Mutating a minibinder against a Gilvimarinus DUF2835 protein

This site on the DUF2835 domain-containing protein from Gilvimarinus poses a problem of mixed chemistry. Its helices and loops set prolines, valines and a tyrosine among charged and polar groups, so a binder must cover nonpolar surface without stranding groups that need water or a partner.

Target sequence: MVVSLSISPEQLQRWYAGNVRDVLAYARDGRKVRFPVSVLRPHVTHRGVQGHYAIVFDASNRFQKLVKIG

Starting design, 90 residues: DNNENYSPEERKERERIRKELIKELEELAKKISGKTKEKAKKLIELLKKGDLSREEIKRYGREFFKSGKESGDEAIMKFFVNVYEIAFLQ

All structures and effects here are computed predictions, not measurements. The binder initially meets the target mainly through helices 3 and 4, with a little help from helix 1. Mutations are always in the binder, and each mutant is compared with the working design, the best so far.

1. E24L/F88Q replaces a salt bridge partner of target R41 and a ring lying against target Y16 and N19. Predicted affinity drops sharply. No reliable pose emerges, and the lost charge, the lost ring or both could be responsible.

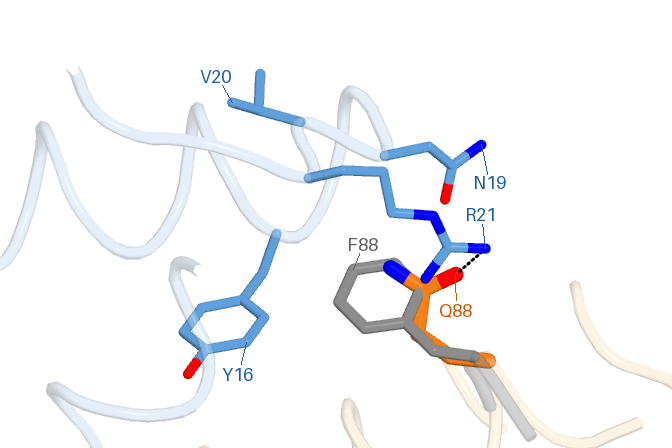
F88Q near target Y16, N19 and R21, with the old side chain gray, the new one orange and target residues blue. Only one of the repeated predictions is pictured each time, with dashes for its possible hydrogen bonds; some don't hold up in repeat predictions, and the text doesn't count them.

2. M77N changes a helix 4 methionine that rests on target P9, T45 and H46. For this mutant, modelled binding is much lower. Its placement is uncertain; asparagine is probably too short and polar to fill the methionine's space.

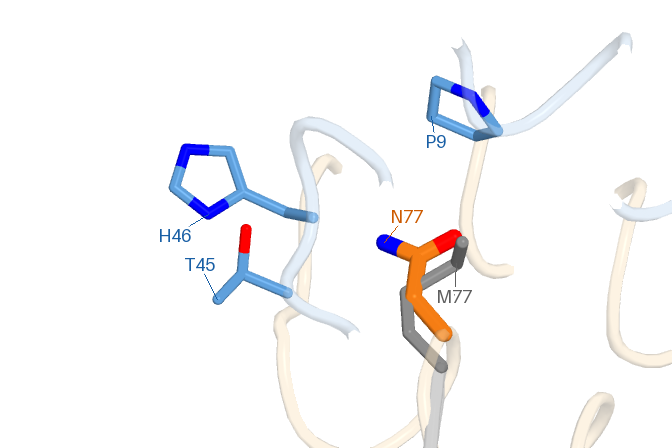
M77N with target P9, T45 and H46.

3. F65Q substitutes the helix 3 ring covering target P9, E10 and Q13. Taken on its own, it appears to strongly disfavor predicted binding. No dependable complex forms, suggesting that a flexible amide cannot replace a flat ring here.

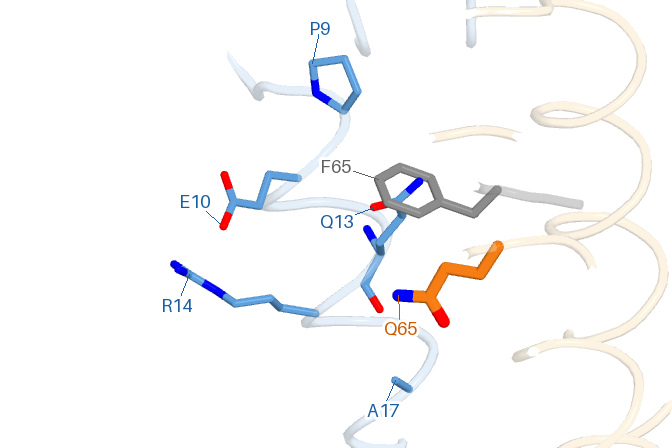
F65Q beside target P9, E10 and Q13.

4. F65W/G72A enlarges that ring and adds a methyl group to a loop glycine grazing target H46. What the pair does is greatly reduce expected binding. The pose is unresolved. Tryptophan may be too bulky, but the loop mutation is not tested separately.

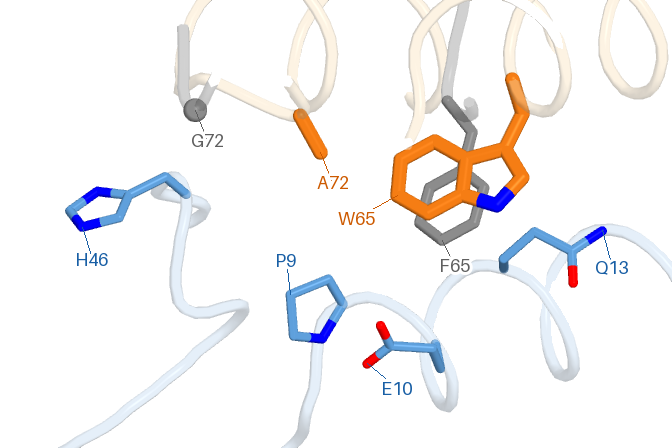
F65W/G72A with target P9, E10, Q13 and H46.

5. F65Y/N82T adds a hydroxyl to the ring over target P9, E10 and Q13 and alters a helix 4 residue that only brushes target R41. The modelled interaction benefits, and this becomes the working design. Y65 keeps the same neighbors, T82 remains marginal, and binder L21 loses contact with target R41. These contacts do not explain the gain, and neither mutation can take sole credit.

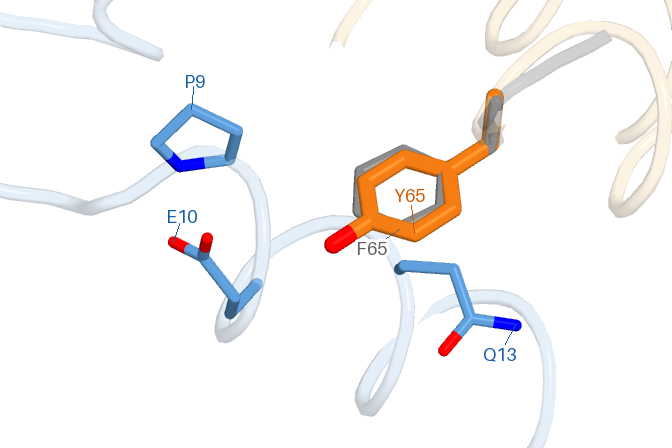
F65Y against target P9, E10 and Q13.

6. G72R puts a long side chain on the loop glycine at the edge of target H46. The predicted call: better, and R72 is carried forward. It lies against H46, while binder K78 gains contact with target P42 and binder M77 leaves target P9. Arginine's reach plausibly extends the interface over the histidine ring.

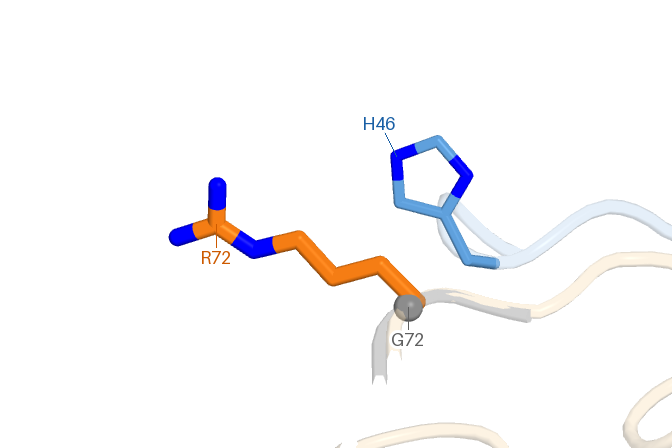
G72R next to target H46.

7. K78F/F80K changes a lysine that touches target P42 and hydrogen-bonds to the backbone of target P42 and V44, along with a ring against target Q13. Predicted affinity falls steeply, with no trustworthy pose. Phenylalanine's side chain cannot make those bonds, and K80 may bury a charge; either could matter.

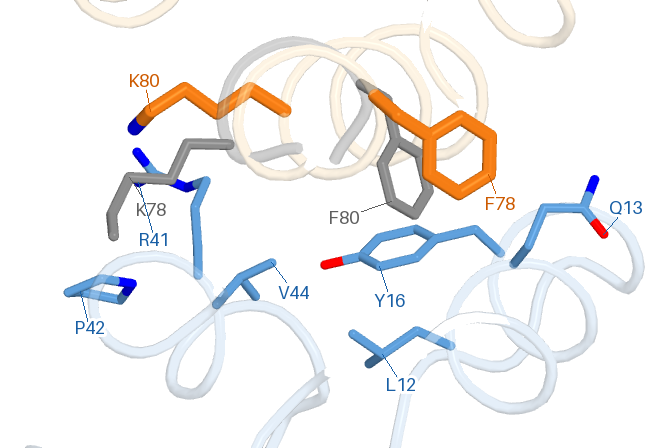
K78F/F80K laid onto the earlier design's pose, near target Q13, P42 and V44.

8. E24L/E74L replaces two glutamates, one paired with target R41 and one resting on target T45. For this mutant, computed binding is far lower, and the binder finds no settled position. Both mutants containing E24L fare poorly, which casts suspicion on losing the salt bridge without isolating it.

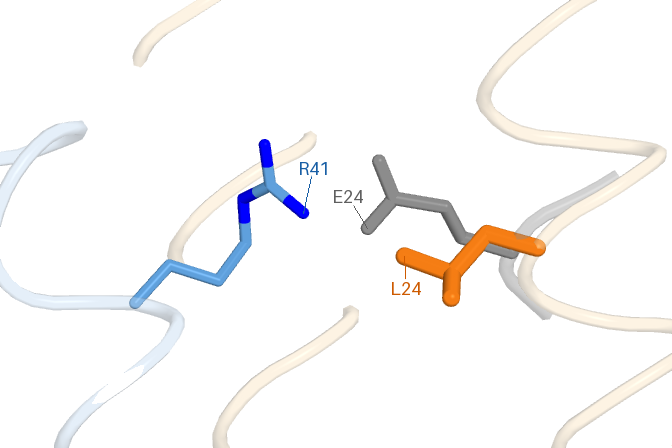
E24L laid onto the earlier design's pose, with target R41.

9. K69R/E74D alters a helix 3 lysine, by now without a steady target contact, and shortens the glutamate on target T45. Taken together, they appear to strongly disfavor predicted binding. R69 finds no stable partner, while D74 keeps T45 and hydrogen-bonds to target H46. Binder M77 gains contacts, but binder K58, Y65 and K78 lose packing against target A17, P9 and P42, respectively. The new bonds may come at the expense of the wider fit.

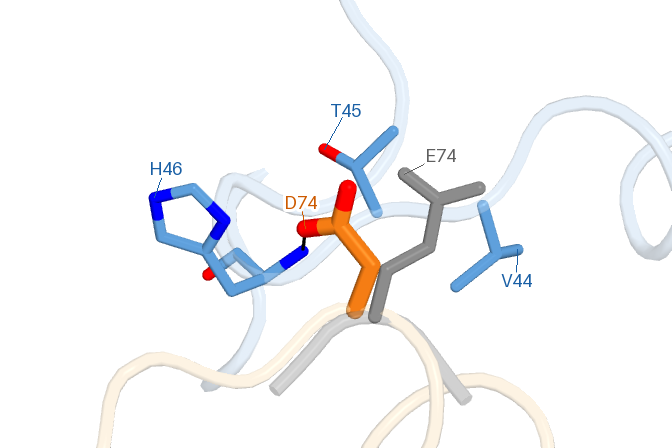
E74D with target V44, T45 and H46.

10. E24D/E85D shortens the partner of target R41 and a helix 4 glutamate that hydrogen-bonds to target Y16 and touches target S38. What this does is reduce modelled binding. D24 hardly reaches R41, and D85 trades its old contacts for salt bridges with target R21 and R41. Binder K58 also loses its packing on target A17. Glutamate's length seems to matter at one or both positions.

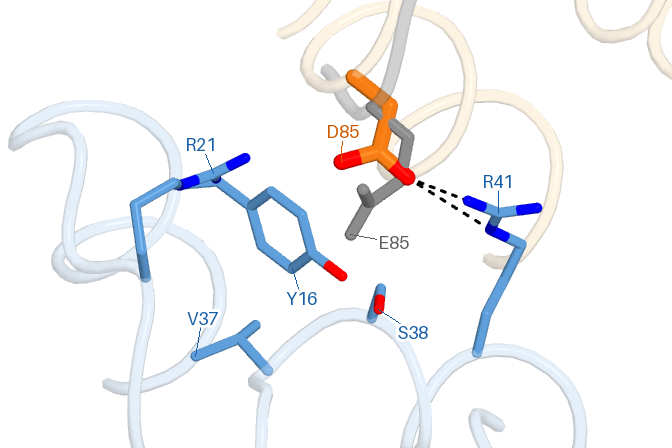
E85D among target Y16, R21, S38 and R41.

11. F80Y/E85R adds a hydroxyl to the ring on target Q13 and reverses the charge beside target Y16 and S38. The predicted interaction suffers badly. No credible pose results. R85 might be repelled by the nearby target arginines, though Y80 could also contribute.

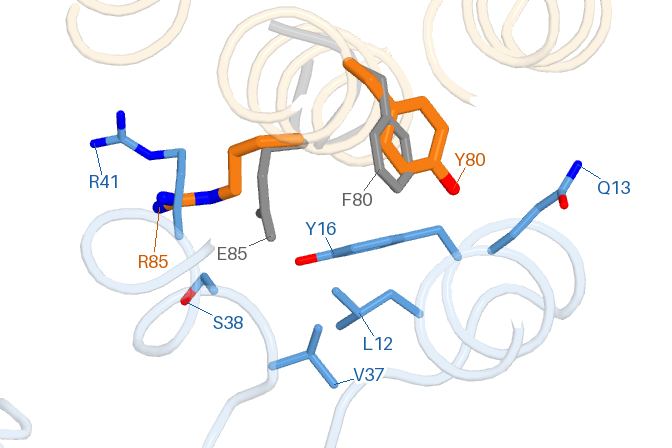
E85R and F80Y near target Q13, Y16, S38 and R41.

12. Y84A trims a helix 4 tyrosine that hydrogen-bonds to target Q13 and covers target Y16 and A17. The computed call: worse. A84 retains only Y16, and binder K78 loses its hold on target P42 and V44. The ring and hydroxyl probably help seat the whole helix.

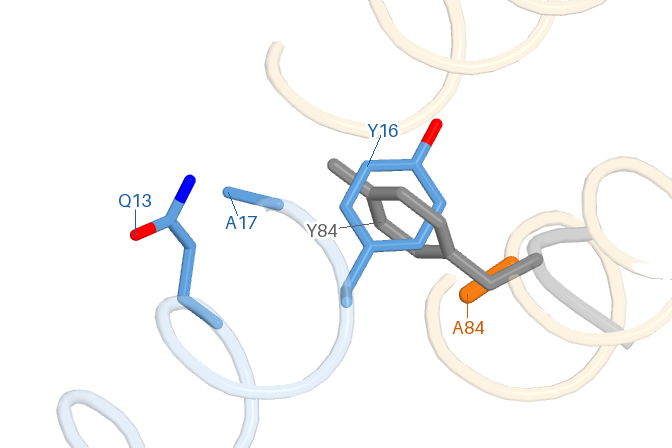
Y84A with target Q13, Y16 and A17.

13. D1S/K69R changes the N-terminal aspartate, salt-bridged to target R21, and the helix 3 lysine that lacks a steady partner. Predicted affinity goes up, and both mutations enter the working design. S1 makes no lasting contact, while R69 lies on target P9 and forms a salt bridge with target E10. That pairing may explain the gain, but R69 made no such contact alongside E74D, and the effect of D1S is not separated.

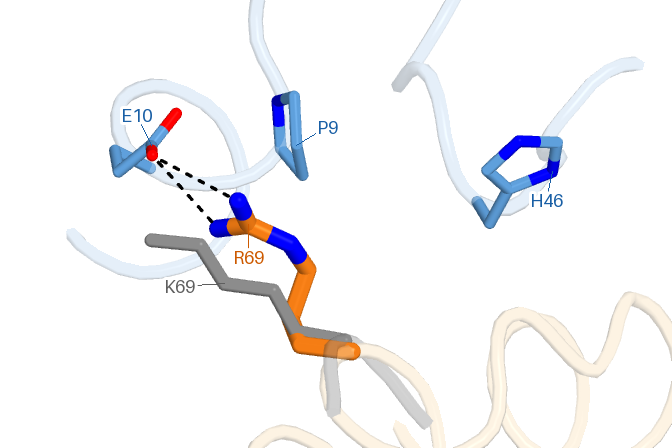
K69R near target P9, E10 and H46.

14. Y65R replaces the ring now resting on target P9 and Q13. For Y65R, expected binding is much lower, and no convincing pose is found. Even with target E10 nearby, a positive charge seems a poor substitute for aromatic packing.

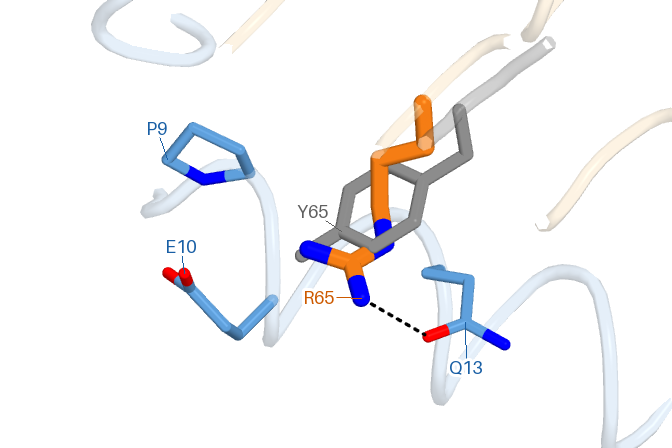
Y65R beside target P9, E10 and Q13.

15. Y65H/E85I alters the same ring and the glutamate that contacts target Y16 and S38 and now pairs with target R21. Taken jointly, they appear to heavily disfavor modelled binding. The complex is poorly defined. Histidine offers a smaller, more polar ring and isoleucine cannot make the glutamate's bonds, so either may be the cause.

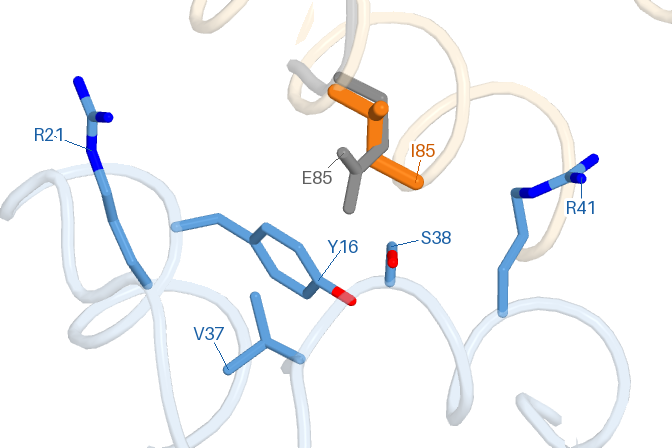
E85I among target Y16, R21, S38 and R41.

16. Y84L puts an aliphatic side chain in place of the tyrosine on target Q13, Y16 and A17. What it does is sharply reduce predicted binding. L84 touches only Y16, binder K58 loses packing on target A17, and binder K78 shifts its backbone bond from target V44 to P42. Hydrophobic bulk alone appears insufficient.

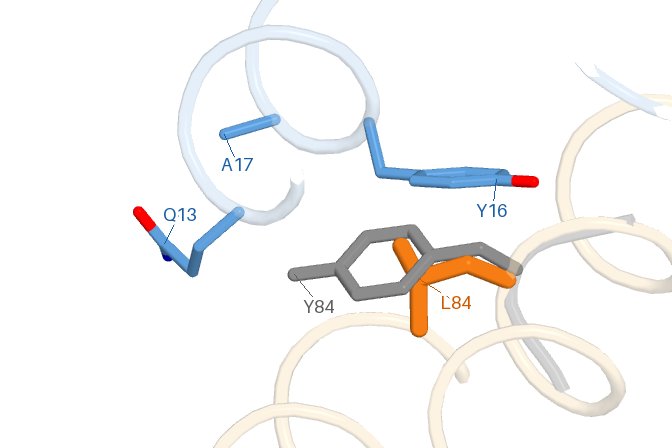
Y84L with target Q13, Y16 and A17.

17. Y84H/E85S changes both residues that hydrogen-bond to target Q13 and Y16, the second also paired with target R21. The computed interaction suffers severely, leaving no reliable pose. Both replacements are polar but shorter, and may not reach those partners.

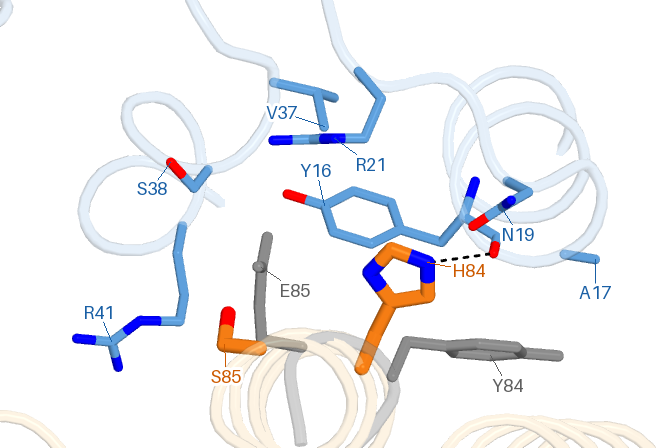
E85S and Y84H near target Y16, A17, R21 and S38.

18. M77K replaces the methionine lying against target T45 and H46. The predicted call: far worse. Its docking is uncertain. Lysine has comparable length, so together with M77N this suggests that the position needs a nonpolar side chain.

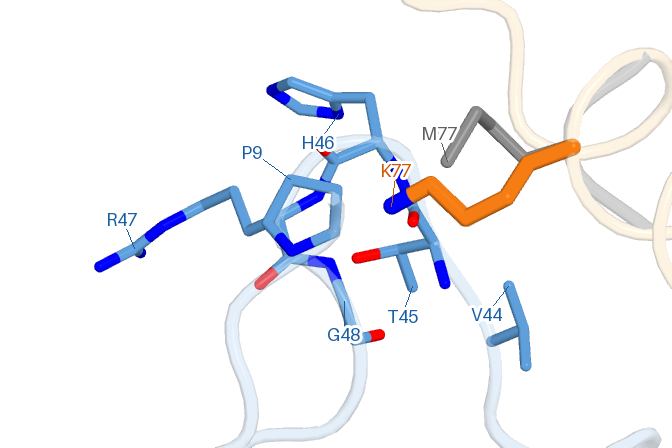
M77K laid onto the earlier design's pose, with target P9, V44, T45 and H46.

19. Y84T offers a small hydroxyl-bearing residue in place of the tyrosine on target Q13, Y16 and A17. Predicted affinity goes down steeply. T84 keeps only Y16; binder F80 gains contact with it too, but binder K58 loses its grip on target A17. A hydroxyl so close to the backbone probably cannot reach target Q13.

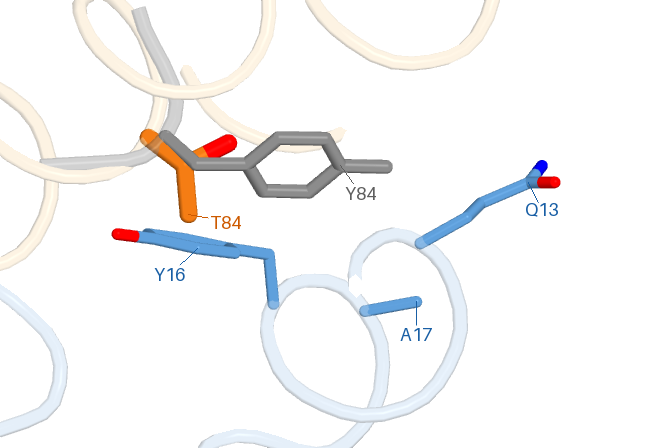
Y84T with target Q13, Y16 and A17.

The best design overall is mutant 13, carrying D1S/F65Y/K69R/G72R/N82T. Its modelled interface is confident, and its predicted binding is far better than that of the start.

Final sequence: SNNENYSPEERKERERIRKELIKELEELAKKISGKTKEKAKKLIELLKKGDLSREEIKRYGREFYKSGRESRDEAIMKFFVTVYEIAFLQ

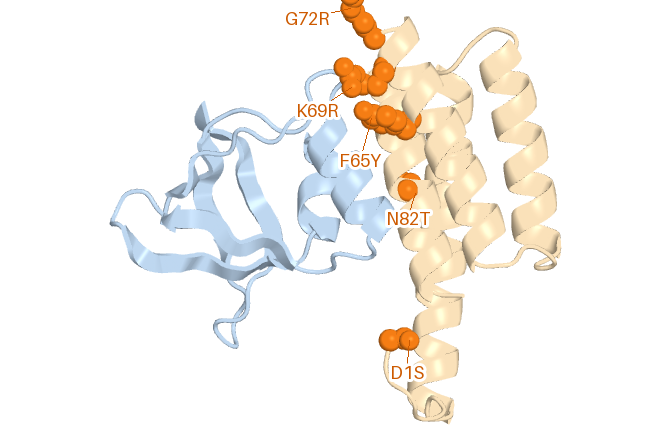
The final complex, with the target pale blue, the binder pale orange and side chains that differ from the start as orange spheres.

The predictions favor a binder that covers the target helix running from P9 to A17 with aromatic rings. Position 65 suits tyrosine or phenylalanine over target P9 and Q13, rather than glutamine or arginine. Position 84 favors tyrosine, which both bonds to target Q13 and covers target Y16 and A17; alanine, leucine and threonine all fall short. Against target T45 and H46, position 77 favors nonpolar methionine over polar or charged replacements. Binder F80, V81 and F88 complete the packing around target Q13 and Y16, though none is tested alone.

Around this core, the predictions favor long charged side chains. Arginine at 72 reaches target H46, and, on less direct evidence, arginine at 69 suits target E10. Glutamates at 24 and 85 meet target R41, Y16 and R21, while lysines at 58 and 78 bond to the target backbone. Shortening, neutralizing or reversing the acids at 24, 74 and 85 is best avoided, although that evidence comes entirely from double mutants.